User: The target is a RelE/ParE family toxin from a type II toxin-antitoxin system of Enterobacterales.

Its sequence is: MFELLYHPEAAEEVEDLPGALRGKMARLLDQLEQRGNGLRYPLTRPVRDSLFELRASGSDIARTLFVFQKGKRIYILRCFVKKGDKTPPPEIELALKRLEDMTHG

The starting binder is this nanobody: EVQLVESGGGLVQPGRSLTLSCAASGLTVKYFVMGWYRQAPGKQRELVAAIRSRTPIYADSVKGRFTISRDNAKNSIYLQMNSLRPEDTALYYCARPRWPYDTEGAVWGQGTQVTVSS

A model of the two together, with the target as the first chain:
Amino acid sequence: MFELLYHPEAAEEVEDLPGALRGKMARLLDQLEQRGNGLRYPLTRPVRDSLFELRASGSDIARTLFVFQKGKRIYILRCFVKKGDKTPPPEIELALKRLEDMTHG
Amino acid sequence: EVQLVESGGGLVQPGRSLTLSCAASGLTVKYFVMGWYRQAPGKQRELVAAIRSRTPIYADSVKGRFTISRDNAKNSIYLQMNSLRPEDTALYYCARPRWPYDTEGAVWGQGTQVTVSS
């Protein structure tokens, strides 16, 4: 079992997901907590550097950006809804900034 | 409309124990840093204990005597207070802070009074 550690703004973003996407993302986060790096494509995929995304698919797509850390810890950094296949560079930059924030918090 | 509701405070003799409870609504405690803070008369509000997922943090003055815990099924956090001392007398608040030592933008409960006196 892994330990999910949420950046405070990412926690609010998960909480604020619309209806069915919130439920889908919550279930995926539970699976990530249980399985960690055992949770595979298409549910997770690498994005850039150490950053991965968790995908809750439907007519809209919710995405959660996260990184693996030592000691079976996973930092949850950003949650957003976007159509389109690629994670926009500004989302990646925000997640990486929050990663730095978590290493000081 | 996030609400944090504390309960379990009271008047107790030194050396006794109390359990504080905090029931949350409008937020899922599992996702957040949650904490207990206290304010004694004439003092600033201070951290007592906080929990990040499963990892607790304690103020030095309560370490070894107090235990924070979280029950995700009940969407609640608890503070077990053992070996209570008169200096533990304070109004105790449940909170969702930004970080354990950074309460900017925190959501606060209304508090529950703990009085430790002979």

Numbering each chain sequentially, where is the site?

Reply: It spans a target strand from Glu3 to Tyr6, the loop residue His7, and helical positions including Pro8, Glu9, Ala11, Glu12, Val14, Glu15, Asp30, Asp101 and Met102, mixing acidic and nonpolar surface. All structures and shifts in binding here come from computation, not measurement.

User: Should I expect asparagine in place of the binder's Arg54 to leave binding intact, or change it?

Reply: Change it, for the better, by prediction. Both residues at this CDR2 position rest against target Glu3 and hydrogen-bond to it through their backbone, while binder Thr55 loses its bond to Glu3. These contacts don't explain the gain. The mutant becomes the parent sequence, on which further changes are made and judged.

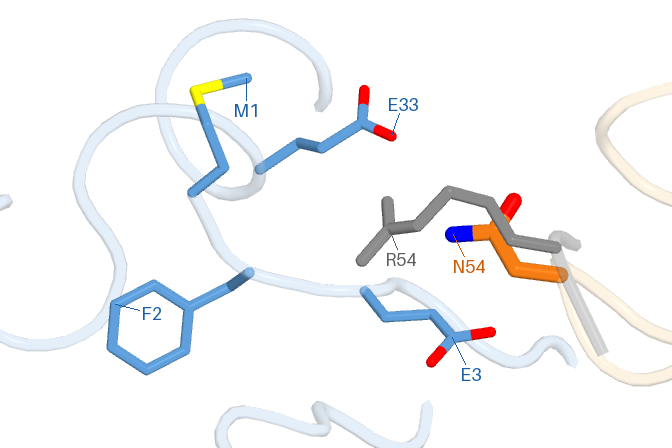
Asparagine (orange) in place of binder Arg54 (gray), with target residues including Glu3 and Glu33 in blue. Each close-up shows one of several predicted models, with close polar atoms joined by dashes; the discussion ignores those that don't recur across predictions.

User: Is tyrosine in place of Asn54 harmful or helpful?

Reply: Neither, the predictions suggest. Tyrosine keeps the contacts with target Glu3 and adds a hydrogen bond to target Glu33, and binder Thr55 regains its bond. The additions bring no evident benefit, so Asn54 stays.

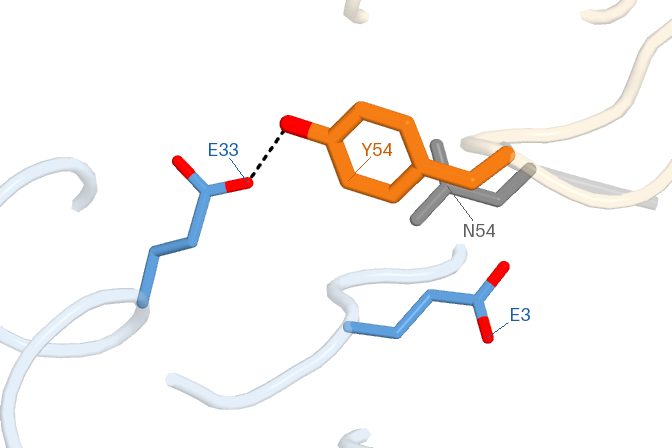
Tyrosine in place of Asn54, with target Glu3 and Glu33.

User: Tell me plainly whether tyrosine in place of the binder's Trp99 helps or harms binding.

Reply: It harms predicted binding greatly. In CDR3, tryptophan lies against target His7, Pro8 and Met102, whereas the mutant cannot be placed reliably. A single ring probably covers too little of this patch.

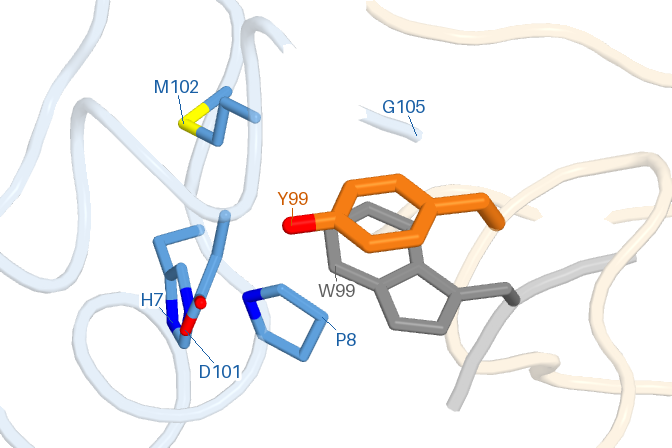
Tyrosine in place of Trp99, with target His7, Pro8 and Met102.

User: Does asparagine in place of its Tyr31 make the nanobody a weaker binder?

Reply: Yes, it is predicted to be far weaker. This CDR1 ring sits against target Tyr6, Ala11 and Val14, a nonpolar patch that a small amide likely suits poorly. No dependable complex emerges.

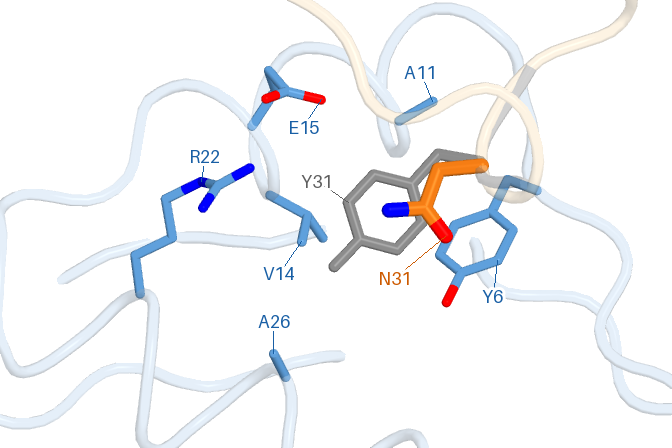
Asparagine in place of Tyr31, overlaid on the parent's pose, with target Tyr6, Ala11 and Val14.

User: Classify the effect of serine in place of binder Trp99 on affinity: enhancing, neutral, or detrimental?

Reply: Strongly detrimental, as modelled. Serine makes no lasting contact where tryptophan meets three target residues. The nanobody shifts, and its Arg98 loses target Pro8 and Asp101, suggesting that the large ring also steadies its neighbour.

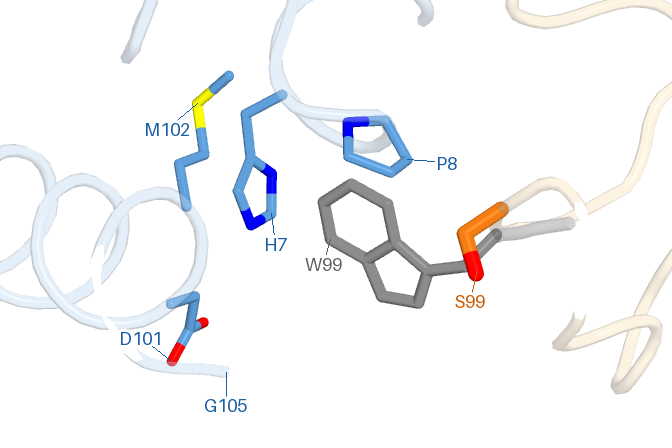
Serine in place of Trp99, with target His7, Pro8, Asp101 and Met102.

User: Is the mutant with glutamate in place of binder Tyr31 predicted to bind more strongly or more weakly?

Reply: Much more weakly, the prediction says. It has no trustworthy pose. Losing the ring against target Tyr6, Ala11 and Val14 is the likely cost, perhaps compounded by bringing negative charge to an acidic site.

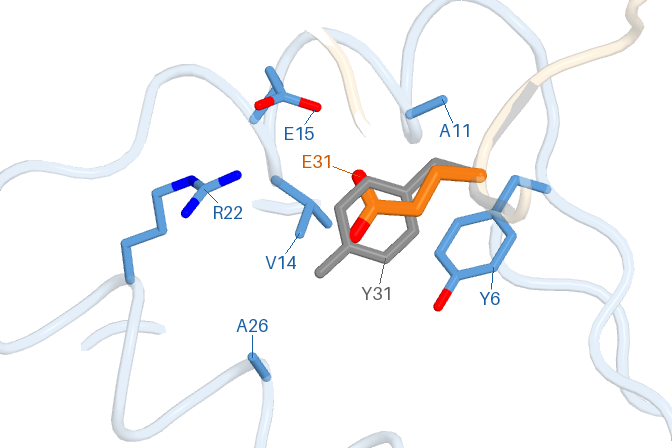
Glutamate in place of Tyr31, overlaid on the parent's pose, with target Tyr6, Val14 and Glu15.

User: Should I expect phenylalanine in place of binder Arg98 to preserve binding, or alter it?

Reply: Expect it to be far worse. This CDR3 arginine leans on target Pro8 and forms salt bridges with target Glu9 and Asp101. An uncharged ring cannot form those, which may be why the mutant's placement is uncertain.

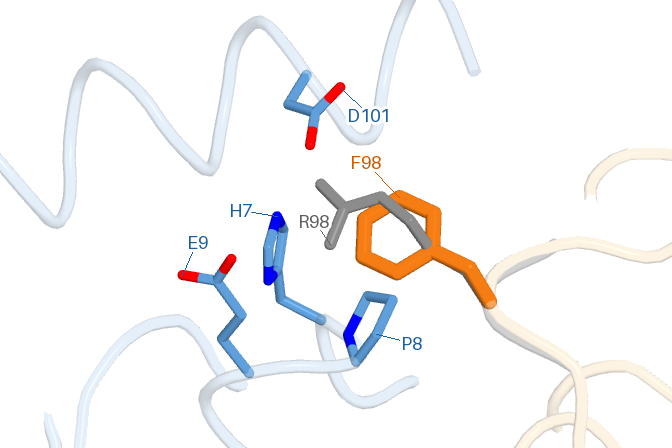
Phenylalanine in place of Arg98, overlaid on the parent's pose, with target Pro8, Glu9 and Asp101.

User: Is leucine in place of binder Phe32 harmful or helpful?

Reply: Very harmful, by prediction. The CDR1 phenylalanine presses against target Ala11 and Glu12, and leucine yields no convincing complex. Hydrophobicity alone seems insufficient, so the ring's size or flatness may matter.

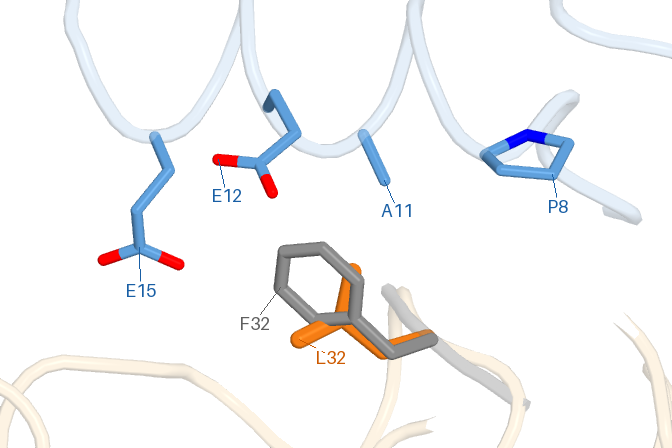
Leucine in place of Phe32, overlaid on the parent's pose, with target Ala11, Glu12 and Glu15.

User: Tell me plainly whether aspartate in place of binder Asn54 helps or harms.

Reply: Neither, really, as computed. The backbone bond to target Glu3 survives, though packing there gives way to a close approach of like charges. Binder Thr55 regains its bond to Glu3, possibly compensating. The parent sequence keeps Asn54.

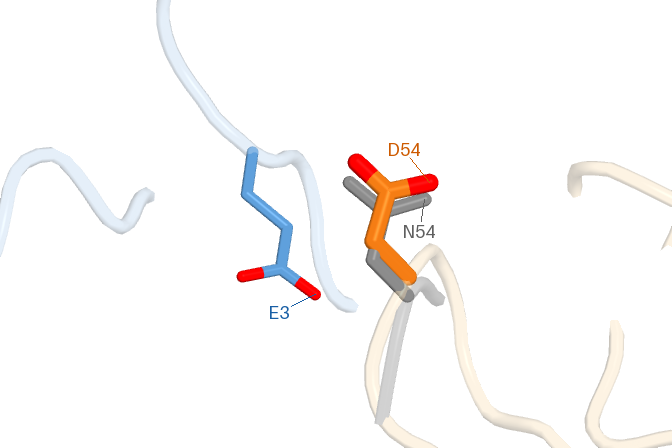
Aspartate in place of Asn54, with target Glu3.

User: Does leucine in place of its Pro97 make the nanobody a weaker binder?

Reply: No, a stronger one, by prediction. Neither residue touches the target consistently, but binder Trp99 gains packing against target Asp101 as binder Arg98 loses its salt bridge there. Removing proline's backbone constraint may let CDR3 settle differently. Leu97 joins Asn54 in the parent sequence.

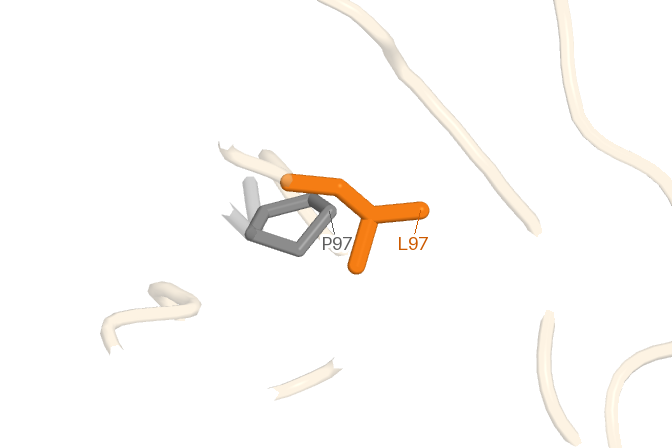
Leucine in place of Pro97, with no target residue near enough to draw.

User: Classify tyrosine in place of binder Thr28: enhancing, neutral, or detrimental?

Reply: Detrimental to predicted affinity. This CDR1 threonine's side chain hydrogen-bonds to target Glu15 and Arg22. Tyrosine keeps the backbone bond to Glu15 but trades the others for packing against it, which binder Phe32 also gains. The short hydroxyl side chain seems the better fit.

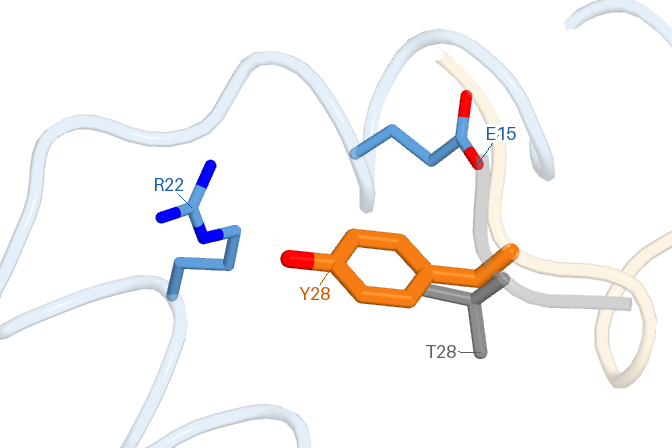
Tyrosine in place of Thr28, with target Glu15 and Arg22.

User: Is aspartate in place of binder Gly26 predicted to strengthen or weaken binding?

Reply: Predicted to weaken it sharply. This CDR1 glycine only grazes target Glu15, yet the mutant has no reliable bound arrangement. Charge repulsion or lost backbone freedom could be responsible, but the contacts don't settle it.

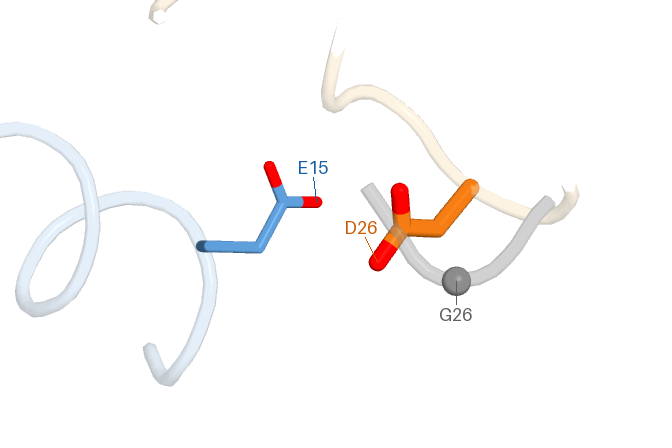
Aspartate in place of Gly26, overlaid on the parent's pose, with target Glu15.

User: Should I expect glutamine in place of binder Asn54 to leave binding intact, or change it?

Reply: Leave it intact, as modelled. Glutamine retains the backbone bond to target Glu3 and adds packing there, while binder Lys30 gains a salt bridge to target Glu33. Neither addition seems to count for much, and Asn54 remains.

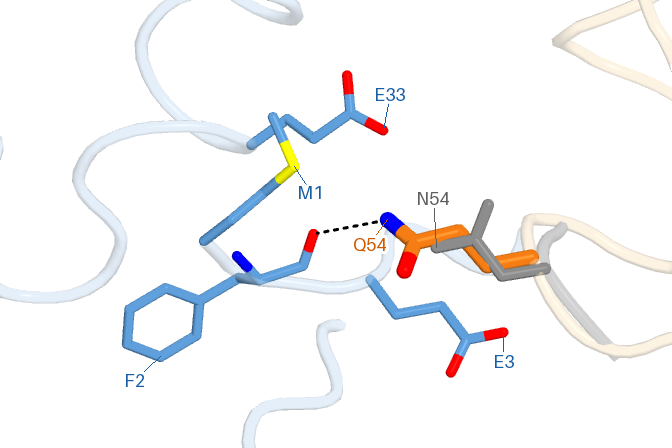
Glutamine in place of Asn54, with target Glu3 and Glu33.

User: Is lysine in place of binder Thr28 harmful or helpful?

Reply: Severely harmful, the predictions indicate. No credible pose results. Although lysine's charge complements target Glu15, it probably cannot reproduce threonine's close hydrogen bonds, and target Arg22 may repel it.

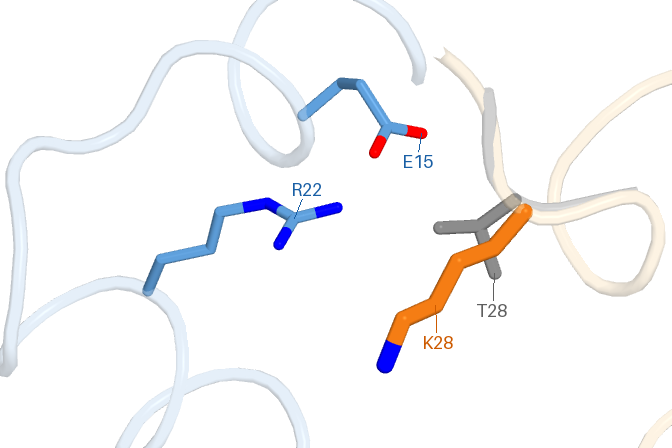
Lysine in place of Thr28, overlaid on the parent's pose, with target Glu15 and Arg22.

User: Tell me plainly whether glutamine in place of binder Arg52 helps or harms.

Reply: It helps predicted binding. Both residues at this CDR2 position lie against target Leu5, so the contacts show no cause, though a neutral side chain may suit that nonpolar neighbour better. Gln52 enters the parent sequence.

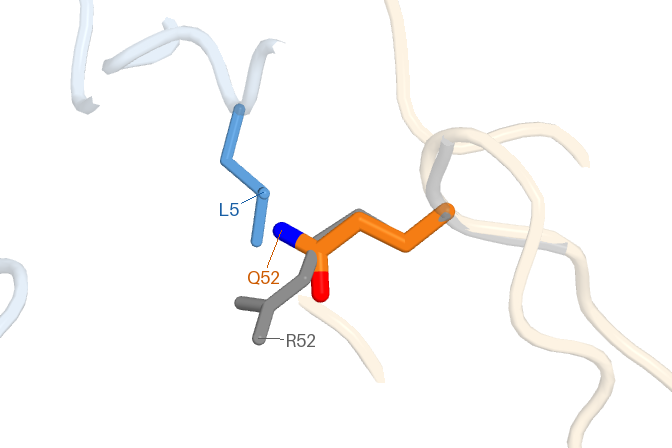
Glutamine in place of Arg52, with target Leu5.

User: Does phenylalanine in place of its Tyr31 make the nanobody a weaker binder?

Reply: No, computed binding is about the same. Either ring meets target Tyr6 and Val14, and binder Phe32 adds contact with target Glu15. Given the asparagine and glutamate results, the ring appears important and its hydroxyl dispensable. Tyr31 stays.

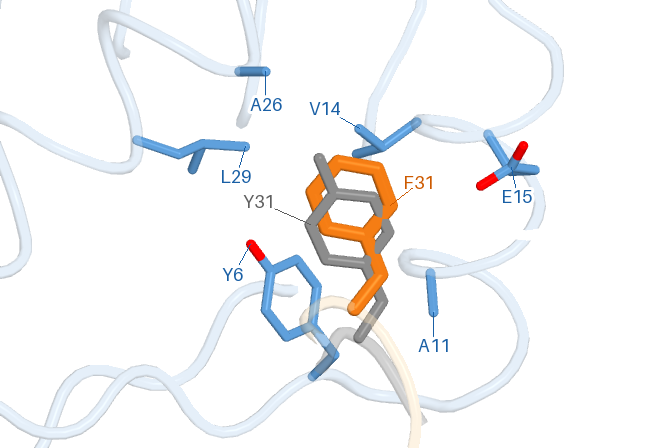
Phenylalanine in place of Tyr31, with target Tyr6, Ala11 and Val14.

User: Is serine in place of binder Asn54 predicted to strengthen or weaken binding?

Reply: Neither; predicted binding stays about level. Serine keeps the backbone bond to target Glu3 and adds one from its side chain, while binder Ser53 loses its bond to the backbone of target Leu4. These may cancel out, and Asn54 is retained.

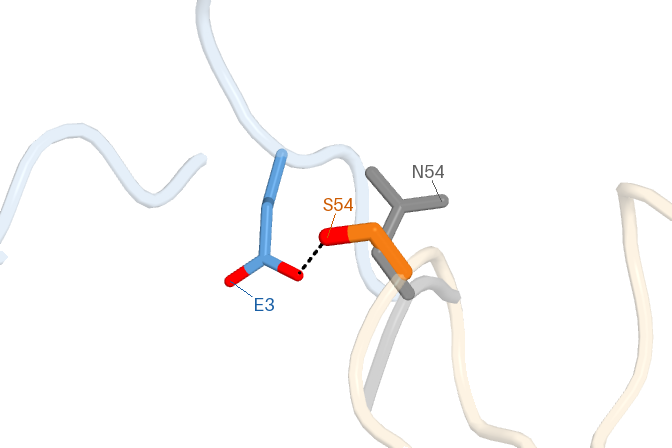
Serine in place of Asn54, with target Glu3.

User: Which design ranks highest overall?

Reply: The one with glutamine in place of Arg52, asparagine in place of Arg54 and leucine in place of Pro97. Its predicted binding is far better than the starting design's, and its interface is modelled with confidence.

Its sequence is: EVQLVESGGGLVQPGRSLTLSCAASGLTVKYFVMGWYRQAPGKQRELVAAIQSNTPIYADSVKGRFTISRDNAKNSIYLQMNSLRPEDTALYYCARLRWPYDTEGAVWGQGTQVTVSS

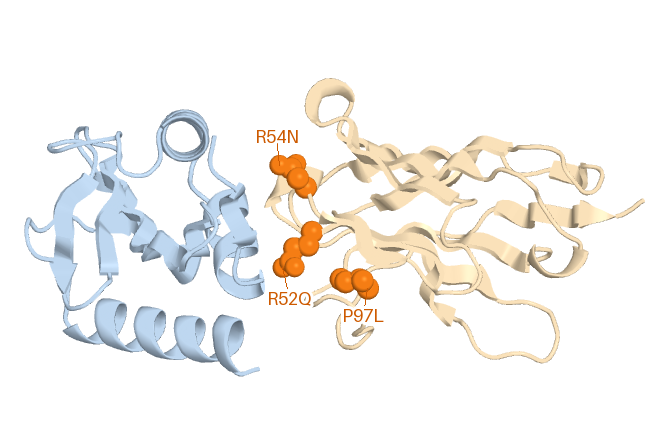
The whole complex, with the target pale blue, the binder pale orange, and binder Gln52, Asn54 and Leu97 as orange spheres.

User: What does this target want from a binder?

Reply: The predictions favor aromatic packing: tyrosine or phenylalanine at binder position 31 against target Tyr6 and Val14, phenylalanine at 32 against target Ala11 and Glu12, and tryptophan at 99 over target His7, Pro8, Asp101 and Met102. Around these, they favor binder Thr28 bonding to target Glu15 and binder Arg98 pairing with target Glu9. Binder Lys30 and Arg96 form salt bridges to target Asp30 and Glu12 respectively, though no mutant tests them.

Despite the acidic site, glutamine is preferred to arginine at binder position 52, and asparagine at 54. The latter bonds through its backbone and accepts tyrosine, aspartate, glutamine or serine about equally well. Leucine is preferred to proline at 97, probably through an indirect effect.

The predictions argue against shrinking the binder's Trp99, removing its rings at 31 or 32, trading Arg98 for phenylalanine, putting long or bulky side chains at 28, or placing aspartate at 26.